# Mutational analysis of a minibinder against Rnk

The target was the RNA polymerase-binding protein Rnk from Cytophagales.

Target sequence: MNTLIISRLDYQRLQQWIGRAKTDFNFSNNQTNEILRTVNEATLLDPADMPADVVTMNSRVRLTYPESNHTLEVQLVYPELANIEKKRISIFAPLAVAILGCRQGTLTKMNTPNGTVTIKIEEVIYQPEAAGHMAL

Starting minibinder sequence: SEEEEEEEEEEELLEKLKKLVKRIKRIFYAEKRDNEELLRMNKYFFKLQKRTPKFTENEEMSEVIDEILLLLNFFPEVLRREEEQNQ

Co-folded model of the target and the binder:
Amino acid sequence: MNTLIISRLDYQRLQQWIGRAKTDFNFSNNQTNEILRTVNEATLLDPADMPADVVTMNSRVRLTYPESNHTLEVQLVYPELANIEKKRISIFAPLAVAILGCRQGTLTKMNTPNGTVTIKIEEVIYQPEAAGHMAL
Amino acid sequence: SEEEEEEEEEEELLEKLKKLVKRIKRIFYAEKRDNEELLRMNKYFFKLQKRTPKFTENEEMSEVIDEILLLLNFFPEVLRREEEQNQ
Repeated sequence: MNTLIISRLDYQRLQQWIGRAKTDFNFSNNQTNEILRTVNEATLLDPADMPADVVTMNSRVRLTYPESNHTLEVQLVYPELANIEKKRISIFAPLAVAILGCRQGTLTKMNTPNGTVTIKIEEVIYQPEAAGHMAL
Repeated sequence: SEEEEEEEEEEELLEKLKKLVKRIKRIFYAEKRDNEELLRMNKYFFKLQKRTPKFTENEEMSEVIDEILLLLNFFPEVLRREEEQNQ
């Protein structure tokens, strides 16, 4: 039912960051548990086998918010590279958690303090795995 | 006319969104972040977004909305951490 796909490389890196988040940055159990559930329920593939239309770490994606019909482009990055001006969001951001591992064309939901927001994965513009940039 | 009424609504909404992004930026970059005010700004943004679907072709409004969404995305993650500590 949740058919999320995460590369084995991203899985390893996410596990390292989740560990650091708990010990080094005082992240809440709720934040880390959401990421852990997503990662632990996902299908794991080698980077070379990743479908090109899956949102992976370092992917640049176009999203649509159906309720407001607004379109947003973002890149998912590990925390040290987060940068609002470059539209780079951290793996710990609610938006990143909602879209990681999703396929193009699917709908997902993001929980916020003010309610649930529906998001559509409109296009995976850049995927490192598809571009051959697997060592990033 | 309906056309004039829509243009006035579009300008009013854009001005409200511009003021909102400025306020969020001030809170976001302050040395002491007022997380409760950020939550109120997020709620206010949610209300304004109900009015934006009519104006999707307005590029200036779209850029302001992008900026608010990106700032609030950083903000909800930070607020969840600080909310836990402050509760």

All structures were predicted, and every binding outcome was inferred from them rather than measured.

## Step 1: T52I and N73L

Binder T52, in helix 2, grazed target S68, while N73, in binder helix 3, hydrogen-bonded to the backbone of target L95. The double mutant scored below the starting design and was dropped. I52 packed on target S68 and L73 on target L95 and M110, but the pose shifted and binder F28 lost contact with target I84. Leucine cannot replace the amide's hydrogen bond, a plausible cost, although neither mutation was tested alone.

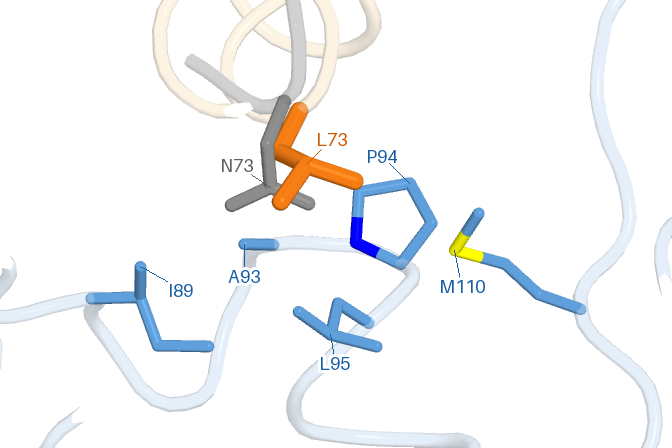
N73L, with the old side chain gray, the new one orange, and target residues including L95 and M110 blue. Each close-up shows one of several predicted models, with close polar atoms joined by dashes; the text follows the consensus of the predictions, so the two can differ.

## Step 2: L70M

In helix 3, binder L70 rested against target I84 and K87. Methionine scored level with the starting design, so leucine stayed. M70 kept both contacts and also reached target I89, suggesting that leucine already supplied the useful hydrophobic packing.

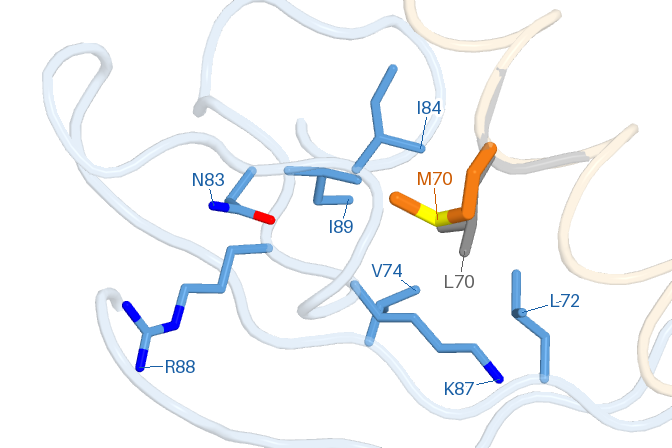
L70M beside target I84, K87 and I89.

## Step 3: Q49F

Binder Q49, in helix 2, made only marginal contact with target S68. Q49F was predicted to boost binding and was carried forward. F49 packed against target Y65, S68 and H70, and its backbone hydrogen-bonded to S68. The phenyl ring probably covered a partly aromatic surface that glutamine had left unused.

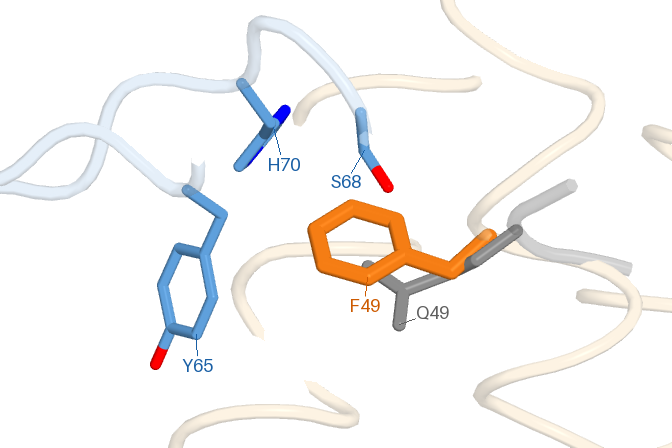
Q49F with target Y65, S68 and H70.

## Step 4: L70K and N73K

Lysines replaced binder L70, which touched target I84 and K87, and binder N73, which packed on and hydrogen-bonded to target L95. The pair was predicted to destabilize the complex severely and was rejected. The variant could not be placed reliably, leaving its contacts unknown. Positive charges near hydrophobic residues and target K87 were a likely cause, but the two effects could not be separated.

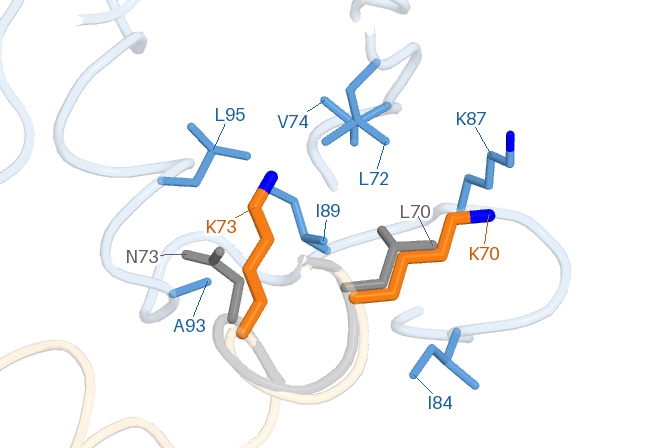
L70K and N73K, superimposed on the earlier design's pose, near target I84, K87 and L95.

## Step 5: F49Y and N73Y

Binder F49 lay against target Y65, S68 and H70, and binder N73 engaged the backbone of target L95. With tyrosine at both positions, the variant scored far below the best design so far and was discarded. In a shifted pose, Y49 packed on and hydrogen-bonded to target E67, while Y73 met target P94, M110 and T112. Binder F46 gained target N114 and G115, but binder L69 lost target L72. The new contacts apparently could not replace the original ones; either mutation may have been responsible.

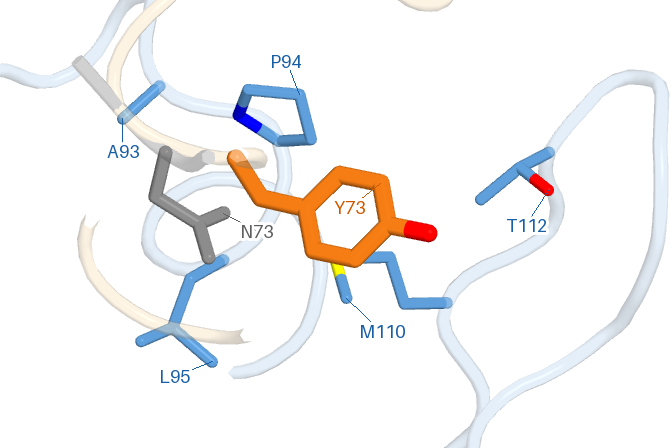
N73Y among target P94, L95, M110 and T112.

## Step 6: K50P

Binder K50, in helix 2, brushed target E67 and S68. Proline was computed to be unfavorable and was not kept. P50 only grazed target E67, and the backbone hydrogen bond from binder F49 to target S68 disappeared. Proline lacks a backbone NH and may have distorted the helix next to F49.

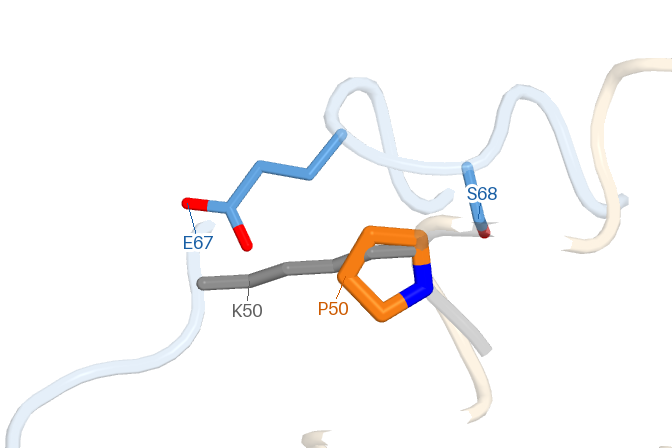
K50P near target E67 and S68.

## Step 7: K50Q

The same binder lysine, at the fringe of target E67 and S68, was changed to glutamine. Predicted binding was essentially unchanged, and K50 was retained. Q50 lightly touched target S68. This pointed to backbone geometry, more than lost charge, as the problem with proline.

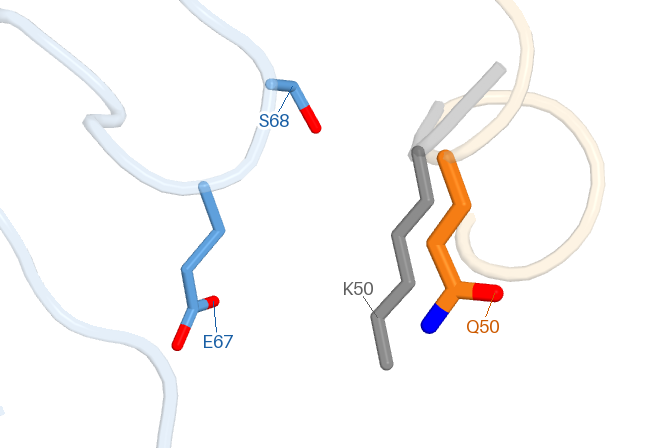
K50Q near target E67 and S68.

## Step 8: E67Y

Binder E67, in helix 3, had no persistent contact with the target. E67Y was computed to be neutral and was not adopted. The tyrosine packed on target I84, perhaps redundantly, since binder L70, L71 and F74 already contacted that residue.

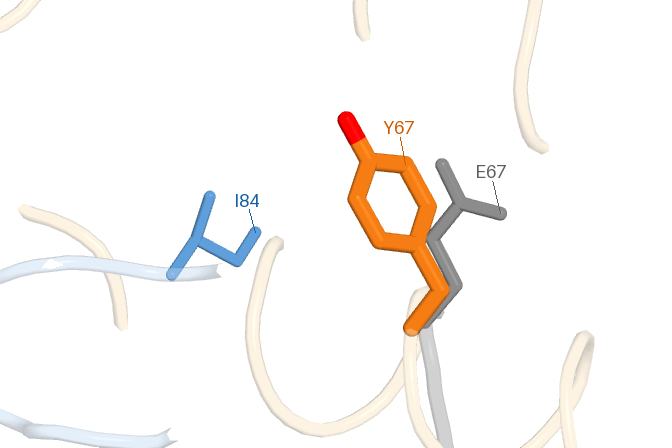
Binder mutation E67Y beside target I84.

## Step 9: F46W

From helix 2, binder F46 contacted target V117. Tryptophan scored about the same as the best design so far, which was retained. W46 reached target Y65, M110, T112, N114 and V117. Binder N42 and K43 gained packing on target P113, and the K43 backbone hydrogen-bonded to target N114, while binder F49 lost its hydrogen bond to target S68. The contacts did not explain why this broader footprint brought no benefit.

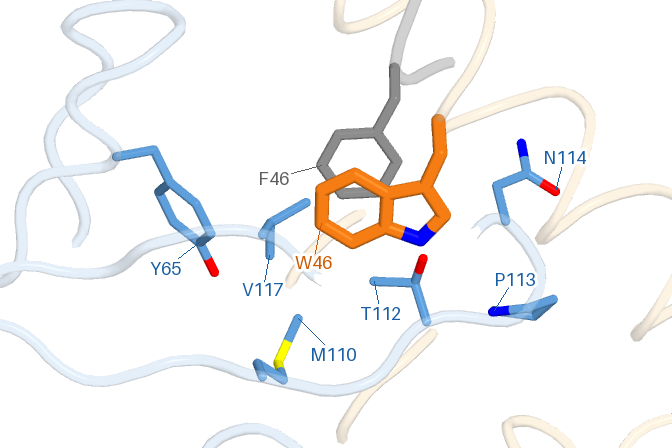
F46W with target Y65, M110, T112, N114 and V117.

## Step 10: R80N

R80, in the binder's C-terminal loop, packed on target Q31, hydrogen-bonded to its backbone and formed a salt bridge with target E34. R80N was predicted neither to stabilize nor to destabilize the complex and was set aside. N80 kept only the packing on target Q31. The arginine's polar interactions may have been worth little because water competed for them.

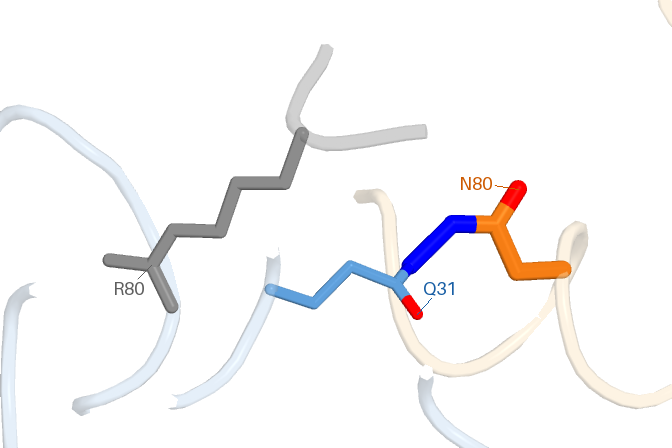
R80N near target Q31, with the old binder superimposed on the new pose.

## Step 11: K43R and R80L

Binder K43, in helix 2, touched target N114, and binder R80 engaged target Q31 and E34. Together, the mutations left predicted binding about where it was, and neither was kept. R43 still packed on target N114, whereas L80 merely brushed target Q31. The salt bridge again appeared dispensable.

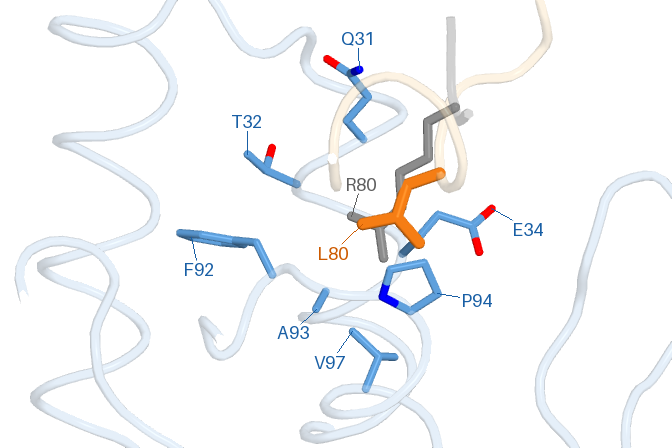
R80L with surrounding target residues, including Q31, E34 and F92.

## Step 12: F49L and E83L

Binder F49 covered target Y65, S68 and H70, while binder E83, in the terminal loop, had no stable partner. The two leucines were predicted to diminish binding and were rejected. L49 touched only target S68, and L83 formed no lasting contact. Lost aromatic packing was the likelier cause, though this step did not isolate it.

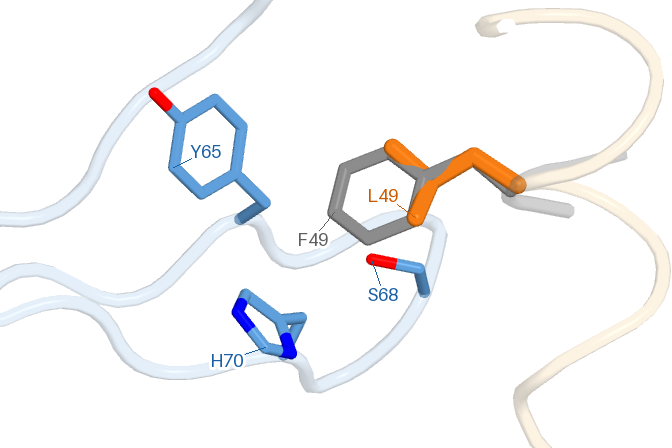
F49L with target Y65, S68 and H70.

## Step 13: F49I

Isoleucine alone replaced binder F49 at the patch formed by target Y65, S68 and H70. The variant scored below the best design so far, and phenylalanine stayed. I49 retained only target S68, and a new hydrogen bond from binder N42 to target N114 did not compensate. Like leucine, isoleucine seemed to lack the reach and flat face needed to meet the target's rings.

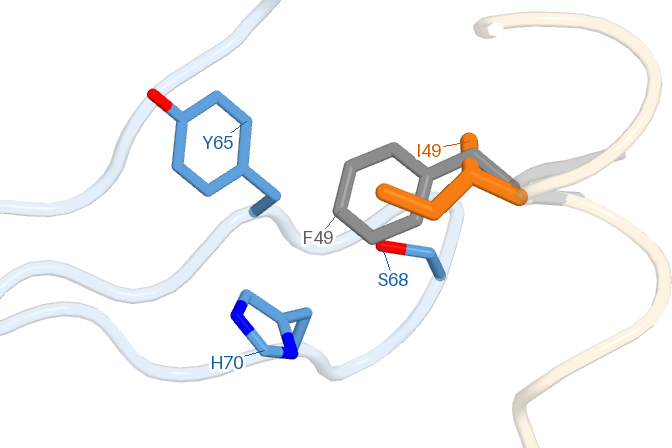
F49I with target Y65, S68 and H70.

## Step 14: E84T

Binder E84, in the terminal loop, made no consistent target contact. Threonine was computed to be neither favorable nor unfavorable and was not retained. T84 also found no steady partner, as expected for a position outside the interface.

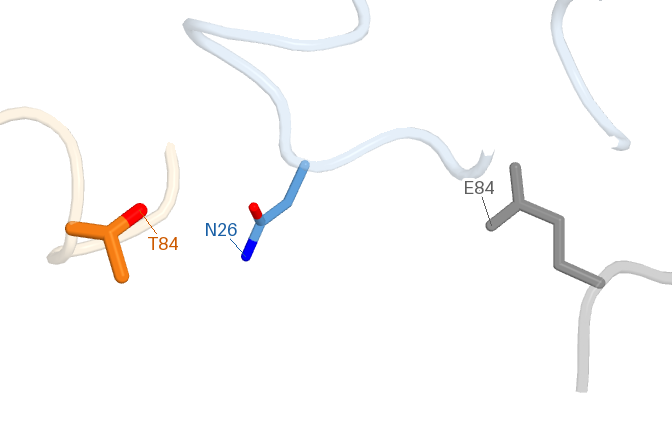
E84T and target N26, with the old binder superimposed on the new pose.

## Step 15: E84D

The same unengaged binder glutamate was shortened to aspartate, preserving its charge. E84D scored on a par with the best design so far and was set aside. Although the pose shifted, D84 made no lasting target contact, again suggesting that this side chain mattered little.

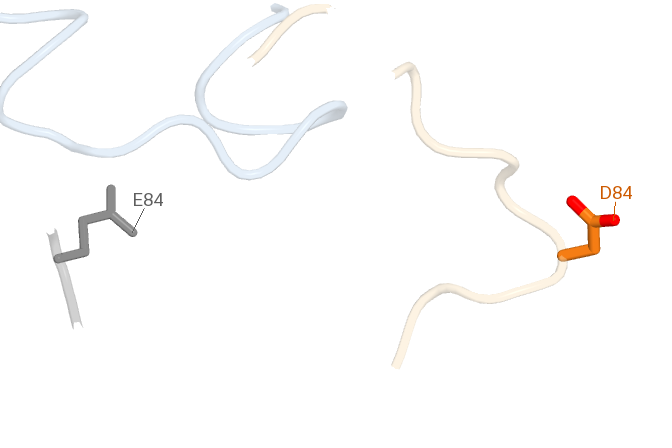
E84D, with the old binder superimposed on the new pose and no target residue near enough to show.

## Step 16: R80Q

Glutamine replaced binder R80, the partner of target Q31 and E34. The predicted stability of the complex hardly changed, and arginine remained. The pose shifted, and Q80 had no steady target contact. Together with the asparagine and leucine variants, this suggested that the arginine side chain contributed little.

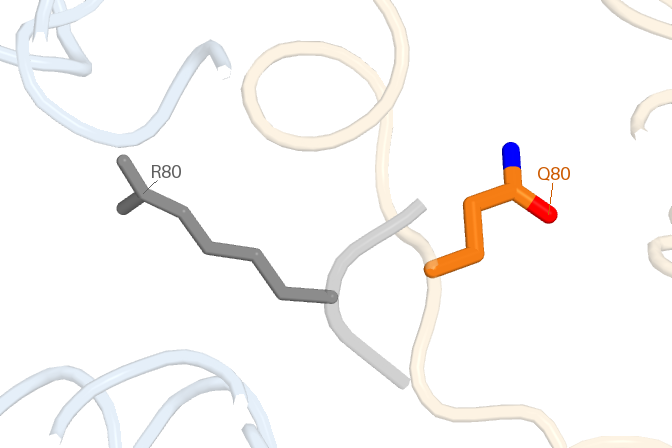
R80Q, with the old binder superimposed on the new pose and no target residue within drawing range.

## Step 17: P53S and E77M

Binder P53, in helix 2, touched target S68. Binder E77, in the terminal loop, packed on target F27 and Q31 and made a backbone hydrogen bond to Q31. The pair was predicted to stabilize the complex, and both mutations were carried forward alongside Q49F.

S53 still contacted target S68, while M77, in a shifted pose, lay against target W17, F25 and P79. Binder L79 gained target F25, and binder F49 lost its hydrogen bond to target S68. Flexible, nonpolar methionine probably suited this hydrophobic patch, and removing proline may have eased helix 2, but neither mutation could be credited separately.

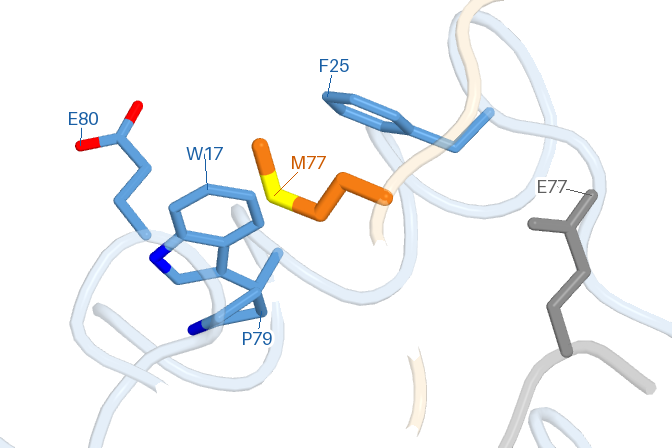
E77M with target W17, F25 and P79, the old binder superimposed on the new pose.

## Step 18: L79M

Binder L79, in the terminal loop, now rested on target F25. L79M was computed to be neutral, so leucine was kept. M79 made the same contact, implying that either hydrophobic side chain could cover the ring.

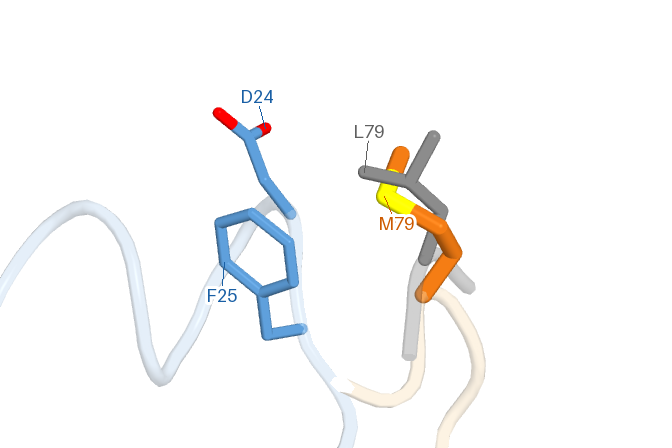
L79M beside target D24 and F25.

## Step 19: E37K and F46W

In helix 2, binder E37 had no regular target contact, and binder F46 now touched target T112 and V117. The double mutant scored level with the best design so far and was not adopted. K37 remained unengaged, while W46 again spanned target Y65, M110, T112, N114 and V117. As in step 9, phenylalanine appeared sufficient.

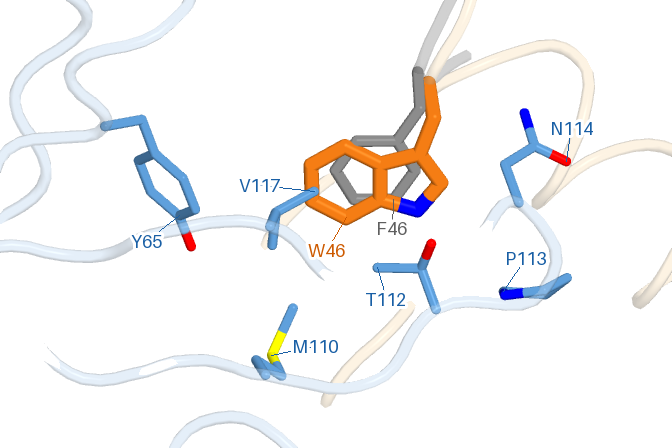
F46W against target Y65, M110, T112, N114 and V117.

## Final design

The best design overall carried Q49F, P53S and E77M. It scored far above the starting design, and its interface was predicted with confidence.

Final sequence: SEEEEEEEEEEELLEKLKKLVKRIKRIFYAEKRDNEELLRMNKYFFKLFKRTSKFTENEEMSEVIDEILLLLNFFPMVLRREEEQNQ

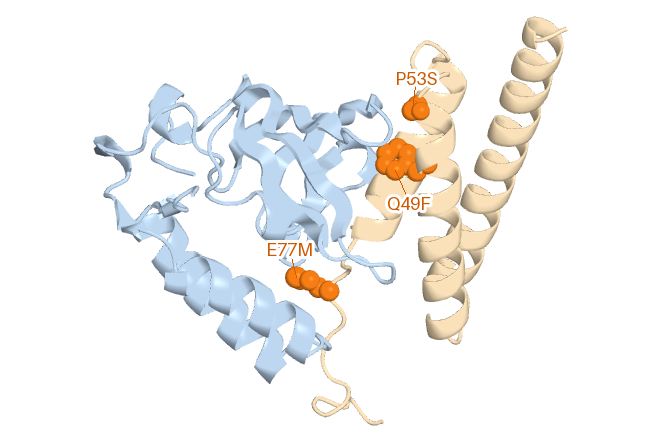
The final complex, with the target pale blue, the binder pale orange, and the side chains changed by Q49F, P53S and E77M as orange spheres.

## What the predictions favored

In binder helix 2, the predictions favored phenylalanine at position 49, against target Y65, S68 and H70. This was the only gain traced to a single mutation. Binder F46 packed on target T112 and V117, where a larger ring was tolerated without benefit.

In helix 3, the favored design placed binder L69 on target Y65 and L72, and binder L70 and L71, with the nearby F74, around target I84. Polar contacts accompanied this hydrophobic packing: binder D66 paired with target H70 and K87, and binder N73 hydrogen-bonded to the backbone of target L95. Of these binder positions, only 70 and 73 were varied. Position 70 accepted methionine, whereas every variant lacking N73 scored lower, though each carried a second mutation.

In the binder's terminal loop, the predictions favored methionine at 77, introduced together with serine at 53 in helix 2 and facing target W17, F25 and P79. Leucine or methionine served at binder position 79, while the side chains at 80 and 84 mattered little where tested.

The binder changes to avoid, according to the predictions, were aliphatic replacements for F49, proline at 50, paired lysines at 70 and 73, paired tyrosines at 49 and 73, and probably any loss of the hydrogen-bonding asparagine at 73.